Client: The target is the ribosomal processing cysteine protease Prp from Bacillota: MTKAVFWIENGEYIGFEISGHTGNNIIGKDIVCAAISAMTMLTVNTICDVYKQRANTSIDDSRASVSFKLKSRNKGSLGLIRGFYNELAALKEDYPENIDIRAEEILRKGVE

My starting antibody Fv is: VH: EVQLVESGGGLVQPGGSLRLSCAASGYSFLSGAIHWVRQAPGKGLEWIGGIVPAVGATIFSPKFKGRFTISADTSKNTAYLQMNSLRAEDTAVYYCARDFFFIAILYWGQGTLVTVSS VL: DIQMTQSPSSLSASVGDRVTITCRASSSIGSNHLHWYQQKPGKAPKLLIYSASNLRSGVPSRFSGSRSGTDFTLTISSLQPEDFATYYCQQNYGTYTFGQGTKVEIK

Computed backbone of the complex, before any changes:
């Protein structure tokens, strides 16, 4: 099962973590993992290479996880992360046993 | 546990052909890409090419395009490197390797030695 | 095709020394496309640092990476006996290219 957690700050999708994306023993059959990996790559590379935004990308191979969080933001990058969430939510409707997705609000209070 | 096991190395004469295999386990074979990287004795690492098994798409270093081909059999979770018209300078250890989410090559096999000699 | 030029090609250092290895890209690449590998004799390479500055899980904090323009740097802050190895940078913007390698020898 692939687990996806998206982080929201002030109504904006600013990052995500994808985990549990390994250990699948179904030979030649796990196209859901392929789809999630491709959408992740599209999201990360478009933000970094096309929109030239700064972000933190982190791999934890002990948890089979990748996380991505914007440092700088533009409308395109925020929209792309929201679009990624929407596509995973839609994919979950067809593959509910393969995907667990949620969004979590990040509260970093610092009114300056 | 992710494992990549190369096989099919050995001694081959110049002009000959050899097919290497990379058996993959412990992850979704359709996720990401499998790469072939070689290292001549006492030399550095050299990327040959890679394949995205989910769609069969390949990309090669310009140096190797035409002589080498890469394929995958998704029913066996195995990638292949077909090497043709081999030369002495193709003598190397050949590694298969796997990226993680197309970010970086994270997992490597043990390598298989190919010796091209008369 | 993006070429990666490493310097130095080799160095000798003592345990406890600060070691710096530089890799220059022939054209601009983003930090997310530059990675560092360690290889010990007779072994496959191991990823140390990905996306210029991120340590792989389990890599000691004495390793760090940074970028300045087209120059990428690997630093070992206090060299240990297990750090003698050859180090490679690698880019993956489009095609994949390795640097020539830097051999680190312990005096």
């Amino acid at each position: 099962m692939t687990k996806a957690v998206f982080w929201i700050e002030n109504g904006e999708y600013i990052g995500f973590e994808i985990s549990g994306h390994t250990g699948n023993n179904i030979i030649g059959k796990d196209i859901v993992c392929a789809a999630i990996s491709a959408m992740t790559m599209l999201t990360v590379n478009t933000i970094c290479d096309v929109y030239k935004q700064r972000a933190n990308t982190s791999i934890d191979d002990s948890r089979a996880s990748v996380s991505f969080k914007l440092k700088s933001r533009n409308k395109g990058s925020l929209g792309l992360i929201r679009g990624f969430y929407n596509e995973l939510a839609a994919l979950k409707e067809d593959y509910p046993e393969n995907i667990d997705i949620r969004a979590e609000e990040i509260l970093r209070k610092g009114v300056e | 546990e992710v494992q990549l096991v190369e096989s099919g190395g050995g001694l081959v004469q110049p002009g000959g052909s050899l097919r290497l295999s990379c058996a993959a386990s412990g992850y979704s074979f359709l996720s990401g890409a499998i790469h072939w990287v070689r290292q001549a004795p006492g030399k550095g690492l050299e990327w040959i090419g890679g394949i995205v098994p989910a769609v069969g798409a390949t990309i090669f270093s310009p140096k190797f395009k035409g002589r080498f081909t890469i394929s995958a059999d998704t029913s066996k979770n195995t990638a292949y490197l077909q090497m043709n018209s081999l030369r002495a300078e193709d003598t190397a250890v050949y590694y298969c390797a796997r990226d993680f989410f197309f970010i970086a090559i994270l997992y490597w096999g043990q390598g298989t030695l190919v010796t091209v000699s008369s | 095709d993006i070429q990666m030029t490493q310097s130095p090609s080799s160095l000798s250092a003592s345990v406890g020394d600060r070691v710096t290895i530089t890799c220059r890209a022939s054209s601009s690449i983003g930090s997310n496309h530059l990675h560092w590998y360690q290889q010990k004799p007779g072994k496959a390479p191991k990823l140390l640092i990905y996306s210029a500055s991120n340590l792989r899980s389990g890599v000691p904090s004495r390793f760090s990476g940074s970028r300045s323009g087209t120059d990428f740097t690997l630093t070992i802050s206090s060299l240990q006996p297990e750090d003698f190895a050859t180090y490679y940078c690698q880019q993956n913007y489009g095609t994949y290219t390795f640097g020539q390698g830097t051999k680190v020898e312990i005096k």

How does it sit?

Consultant: Every structure and binding change here is a computational prediction, not a measurement. Numbering is sequential along each chain; H: and L: mark heavy and light residues, and target residues have no prefix.

CDR-H3 lays H:F100, H:F101 and H:F102 against the target's strands and the helix bearing S37, T40 and M41. In CDR-H1, H:L30 rests on D30 and I31. On the light chain, L:H33 hydrogen-bonds to D49, L:Y50 and L:N54 bond to the backbone of I59 and T57 respectively, and L:R56 forms a salt bridge with D61.

Client: Would H:L30K be considered an affinity-maturing change?

Consultant: No, predicted affinity erodes sharply. The leucine's packing on D30 and I31 gives way to a complex that cannot be placed reliably. Lysine might seem a natural partner for D30, but without a dependable structure the cause stays open.

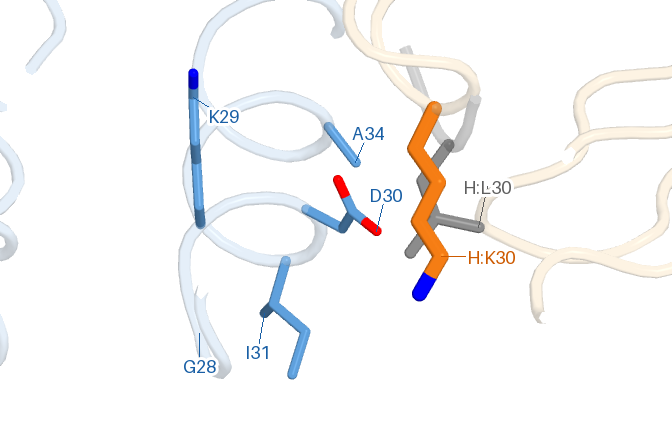
H:L30K near D30, I31 and A34, with the old side chain gray, the new one orange and target residues blue. Only one of the repeated predictions is pictured each time, with dashes for its possible hydrogen bonds; the description keeps to bonds found in a majority of the models.

Client: What is the expected binding outcome of H:G26S+L:N54T?

Consultant: Probably unchanged binding. L:T54 only grazes T57, losing the asparagine's backbone bond, and H:S26 finds no lasting partner. The binder shifts, bringing H:Y27 onto N24 while H:L30 leaves I31. The starting design remains the current lead.

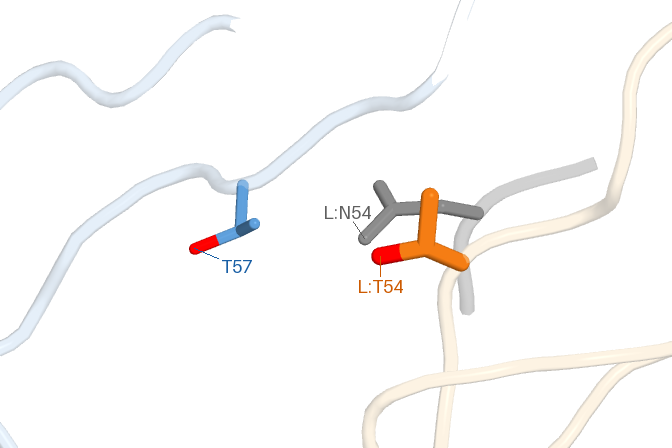
L:N54T beside T57.

Client: Would you expect H:A54Y+H:A104P to destabilise the complex?

Consultant: No, the complex is likely stabilised, and this becomes the current lead. In CDR-H2, the tyrosine packs against A34, which alanine hardly reached, and CDR-H1 gains hydrogen bonds to the backbone of H21 and A34. H:P104 makes no steady contact but may stiffen CDR-H3. Either swap could be responsible.

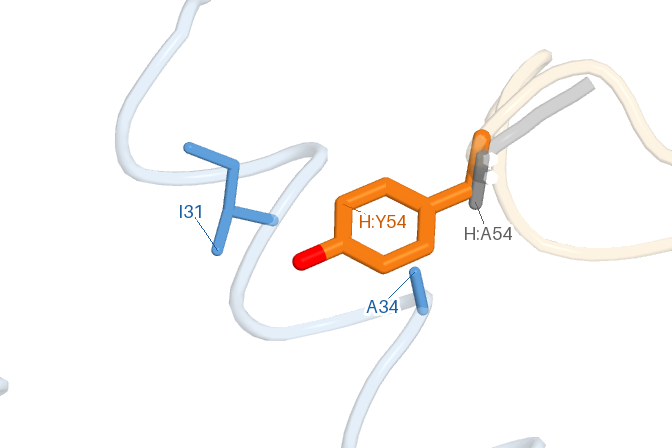
H:A54Y beside I31 and A34.

Client: How would you characterise the impact of L:H33R on the bound state?

Consultant: It is predicted to be essentially unaltered. In CDR-L1, arginine turns the hydrogen bond with D49 into a salt bridge, but CDR-H1 loses its hold on H21, perhaps cancelling the benefit. The current lead keeps histidine.

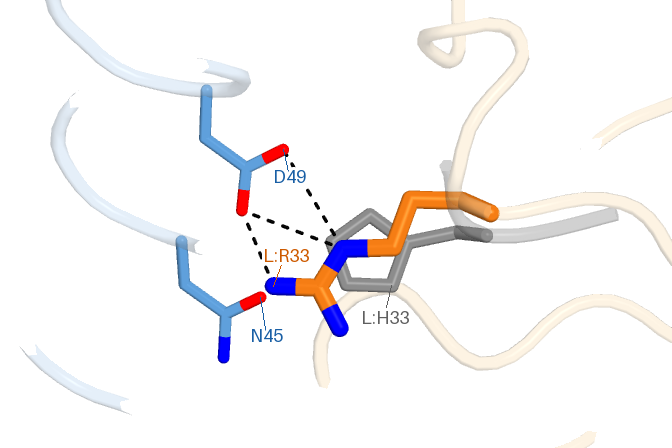
L:H33R beside N45 and D49.

Client: After L:G30N, how well does this binder bind?

Consultant: Probably about as well as before. Where glycine had no steady contact, asparagine bonds to D49 and the C48 backbone. New hydrogen bonds must repay the cost of displacing water, which may explain the flat result. The current lead stands.

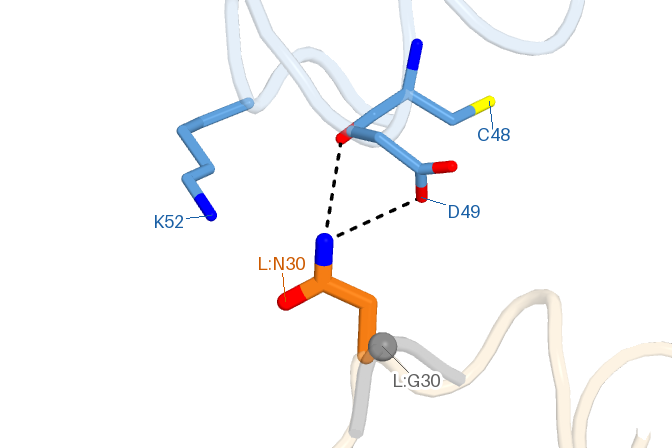
L:G30N near C48, D49 and K52.

Client: Would H:Y27D+H:F102A+L:R56G mature affinity?

Consultant: No, predicted affinity falls steeply, and no trustworthy arrangement emerges. The swaps remove the tyrosine resting on H21, the ring covering T40, V44, T57 and V66, and the arginine paired with D61. Any of those losses could matter.

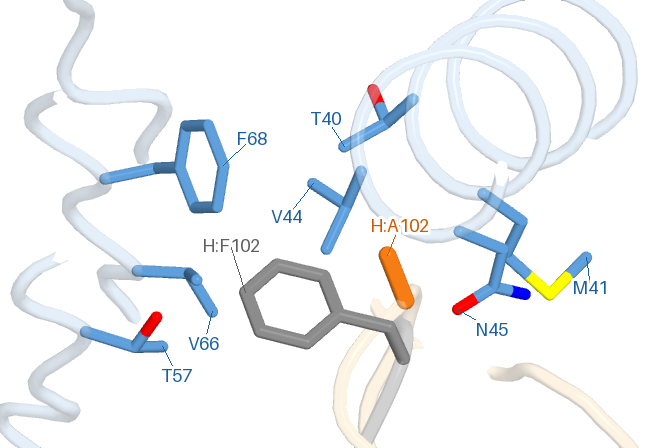
H:F102A near T40, M41, V44, T57 and V66.

Client: What binding outcome do you expect from H:F101W+H:L106D?

Consultant: Probably greatly diminished binding, again without a reliable structure. H:F101 sits among I18, H21, S37, T40 and V66, where tryptophan may be too large. Aspartate also puts a charge where leucine met hydrophobic I59. The effects cannot be separated.

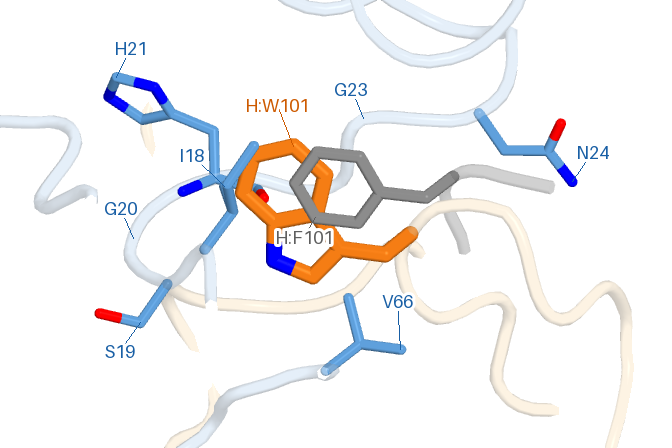
H:F101W near I18, H21 and V66.

Client: Would H:L30S+L:G30N+L:N32V destabilise the complex?

Consultant: No, it is likely stabilised, making this variant the current lead. H:S30 adds a hydrogen bond to D30 that leucine could not offer. L:N30 bonds to the backbone of C48 and Q53, while L:V32 trades a bond with D49 for packing on C48. H:F102 also reaches M41 and F68. Since L:G30N alone was neutral, the gain seems to need one or both accompanying swaps.

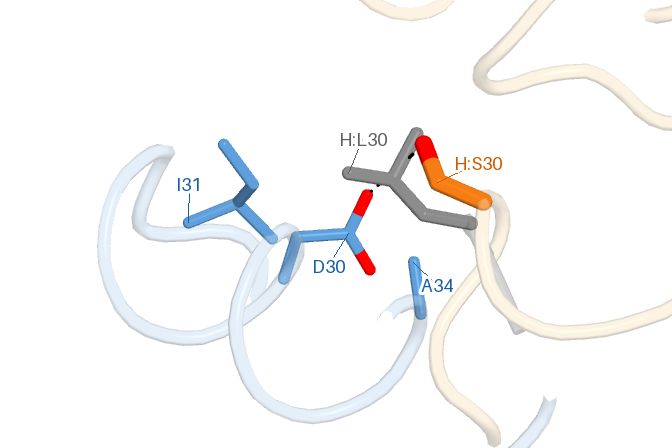
H:L30S beside D30, I31 and A34.

Client: What does H:Y27F+L:N30T do to the bound state?

Consultant: It is predicted to be strongly destabilised. Phenylalanine only brushes H21, where tyrosine packed. L:T30 bonds to D49 instead of the C48 and Q53 backbone, and H:F102 loses M41. Shorter, branched threonine may not span asparagine's backbone partners, though the missing tyrosine hydroxyl could also contribute.

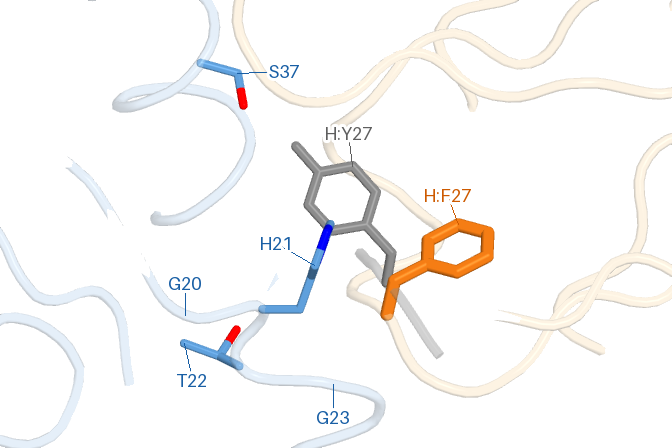
H:Y27F near H21, T22 and G23.

Client: After L:H33R on the current lead, how well does it bind?

Consultant: Probably better than before, so the swap is carried forward. Arginine replaces histidine's contact with a salt bridge to D49, and this time also bonds to N45. The same swap was neutral earlier, so context matters. Possibly, replacing L:N32, which also bonded to D49, lets arginine settle better.

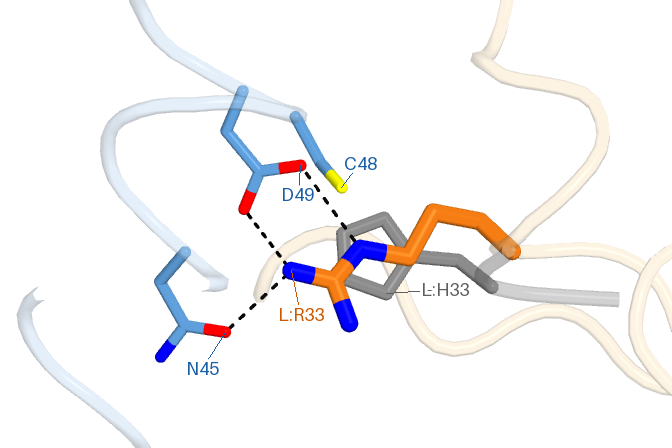
L:H33R among N45, C48 and D49.

Client: Would H:S30F+H:F100M+H:F102M count as affinity-maturing?

Consultant: No, predicted affinity erodes badly. H:F30 rests on C33 but cannot keep serine's bond to D30. H:M100 retains A64, S65 and V66, whereas H:M102 loses T40, M41, T57 and S67. A flexible methionine plausibly fills that broad site less well than a ring, although no swap is isolated.

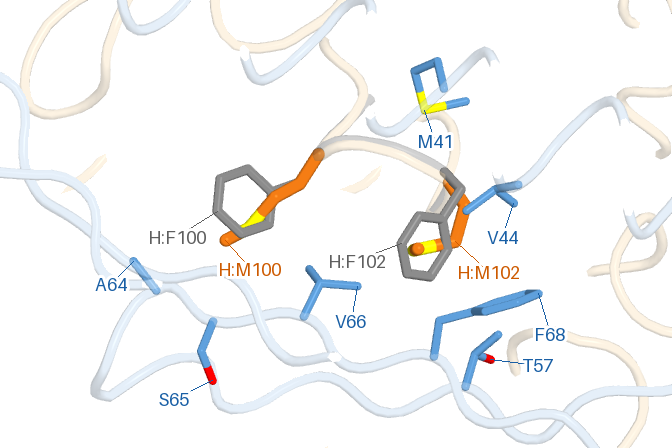
H:F102M and H:F100M near M41, V44, A64, V66 and F68.

Client: What is the expected outcome of H:G26R+H:S30R+H:Y107R?

Consultant: Probably diminished binding. H:R30 forms a salt bridge with D30, and H:R107 does so with D61, which tyrosine scarcely met. However, the H:G26 backbone bond to G23 disappears, as do H:S28's contacts with D30 and C33. The new charge pairs apparently do not compensate for the disturbed loop.

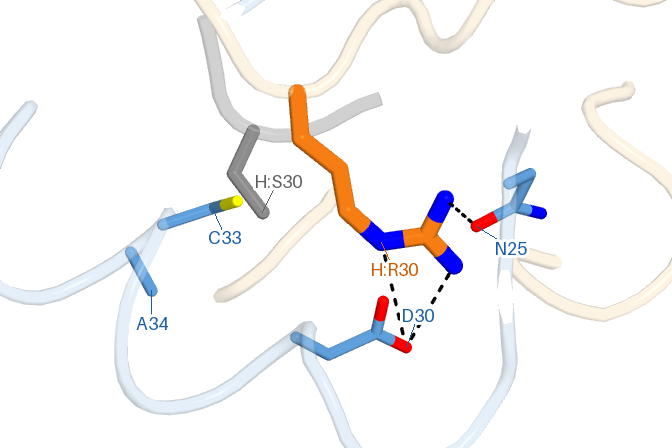
H:S30R near N25, D30, C33 and A34.

Client: Would you expect H:V52I to destabilise the complex?

Consultant: No, stability likely stays the same. Neither side chain at this CDR-H2 position steadily engages the target, and H:I103 slips off I59 without evident cost. The current lead keeps valine.

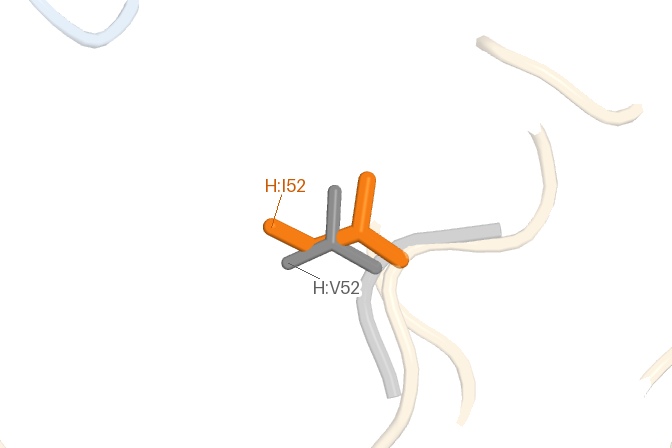
H:V52I, with no target residue close enough to draw.

Client: How does H:P53T+H:A57V+H:I105L+L:S31D affect the bound state?

Consultant: It is predicted to be stabilised, and this becomes the current lead. None of these positions holds a steady target contact before or after. Elsewhere, H:S30 and H:Y54 gain packing on D30, and L:N30 on C48, while CDR-H1's hydrogen bonds to D30 vanish. The loops may be reshaped, but the contacts do not clearly explain the gain.

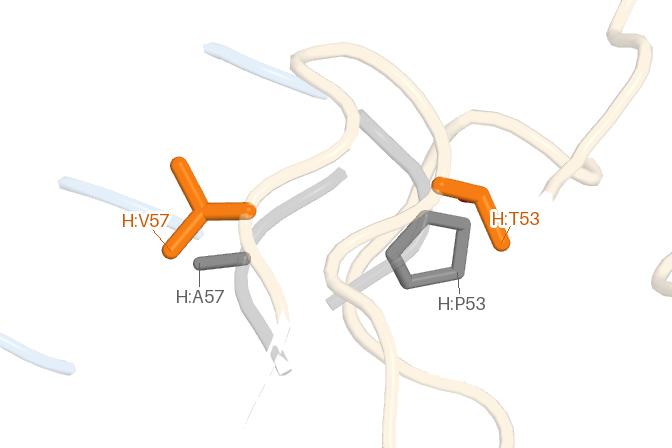
H:P53T and H:A57V, with no target residue close enough to draw.

Client: After H:Y27D+H:F101L+L:N30W, how well does it bind?

Consultant: Probably far less well. L:W30 leans on K52, abandoning the backbone bonds to C48 and Q53, and H:Y54 leaves D30 and I31. H:D27 newly touches T22. H:L101 keeps phenylalanine's partners and adds H21, though a smaller side chain may fill the site less snugly. No single swap can be blamed.

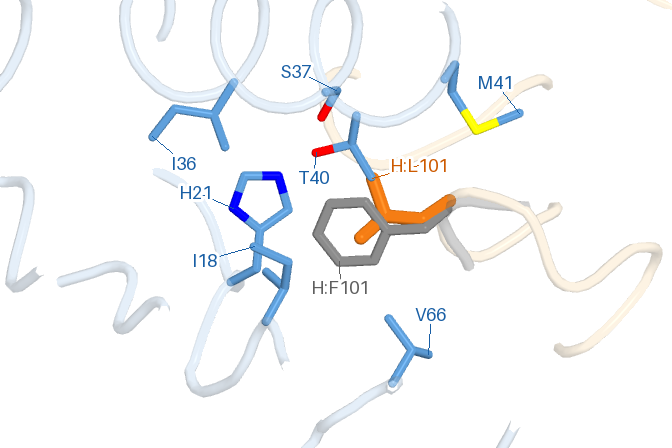
H:F101L among I18, H21, S37, T40 and V66.

Client: Would H:V52I+L:N30S be affinity-maturing?

Consultant: No, predicted affinity erodes. H:I52 still has no steady contact. L:S30 stays against C48 but bonds to D49 in place of the C48 and Q53 backbone, and L:R33 loses N45. Because H:V52I alone was neutral earlier, serine is the likelier cause, perhaps being too short to stand in for asparagine.

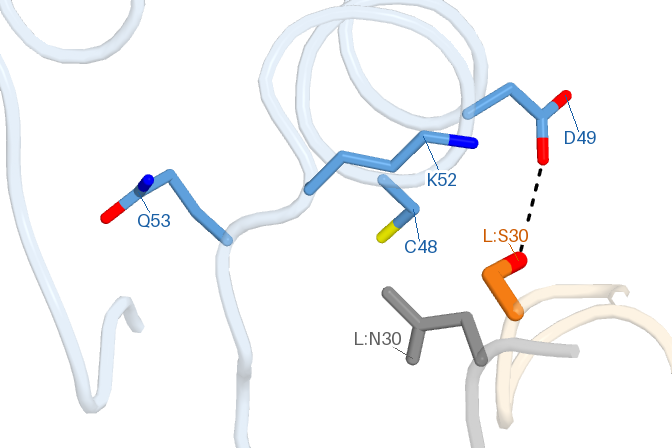
L:N30S near C48, D49, K52 and Q53.

Client: What is the expected binding outcome of H:Y54A+L:N30S+L:V32Y+L:R33H?

Consultant: Probably diminished binding. H:A54 gives up D30 and I31 and only skims A34, L:S30 loses the backbone bonds, and L:H33 reduces the D49 salt bridge to a hydrogen bond. L:Y32 reaches beyond C48 to V44 and N45, but its own worth is hidden among these changes.

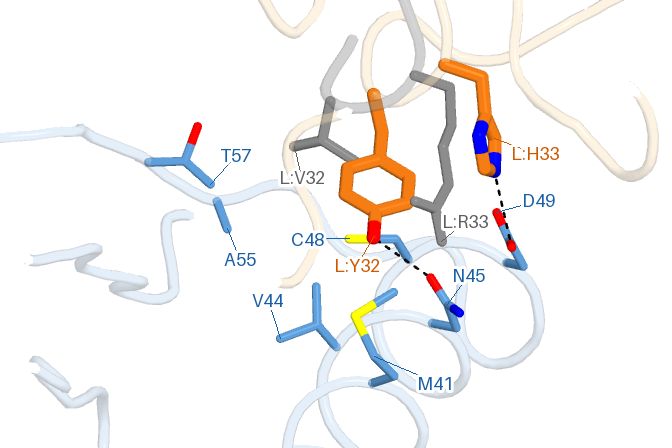
L:V32Y and L:R33H near V44, N45, C48 and D49.

Client: Which design comes out best overall?

Consultant: The current lead, which carries H:L30S+H:P53T+H:A54Y+H:A57V+H:A104P+H:I105L with L:G30N+L:S31D+L:N32V+L:H33R. It is predicted to bind far better than the start, with a confidently modelled interface.

Its sequence is: VH: EVQLVESGGGLVQPGGSLRLSCAASGYSFSSGAIHWVRQAPGKGLEWIGGIVTYVGVTIFSPKFKGRFTISADTSKNTAYLQMNSLRAEDTAVYYCARDFFFIPLLYWGQGTLVTVSS VL: DIQMTQSPSSLSASVGDRVTITCRASSSINDVRLHWYQQKPGKAPKLLIYSASNLRSGVPSRFSGSRSGTDFTLTISSLQPEDFATYYCQQNYGTYTFGQGTKVEIK

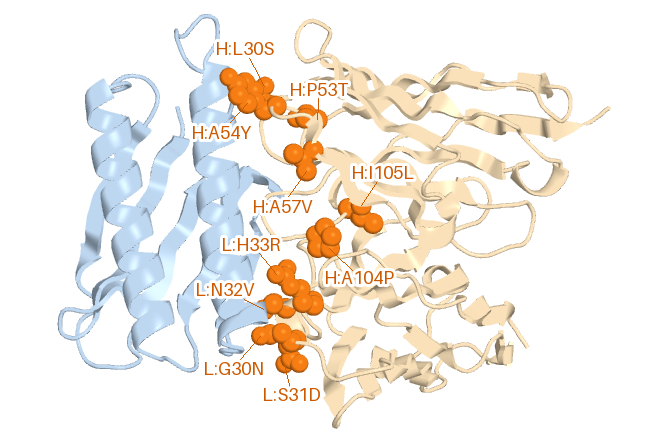
The whole final complex, with the target pale blue, the binder pale orange and side chains that differ from the start as orange spheres.

Client: So what does this target want from a binder?

Consultant: The predictions favor phenylalanines at H:100, H:101 and H:102, covering the largely nonpolar surface around I18, T40, M41, V44, V66 and F68, with aliphatic H:I103 and H:L106 against I59. Every variant replacing these rings fares much worse, though always alongside other swaps.

Around D30, I31 and A34, they favor a small serine at H:30 and tyrosine at H:54. Around C48 and D49, they favor a cooperating set: asparagine at L:30 for the target backbone, valine at L:32 for packing, and arginine at L:33 for N45 and D49. The best design also keeps L:Y50, L:S51 and L:N54 bonded along the T57–I59 strand, and L:R56 paired with D61.

They argue against lysine, arginine or phenylalanine at H:30, replacing H:Y27 or an established L:N30, and putting a charge at H:106, mostly on evidence from combined swaps. An extra salt bridge or hydrogen bond does not ensure a predicted gain; its value seems to depend on how the surrounding loops sit.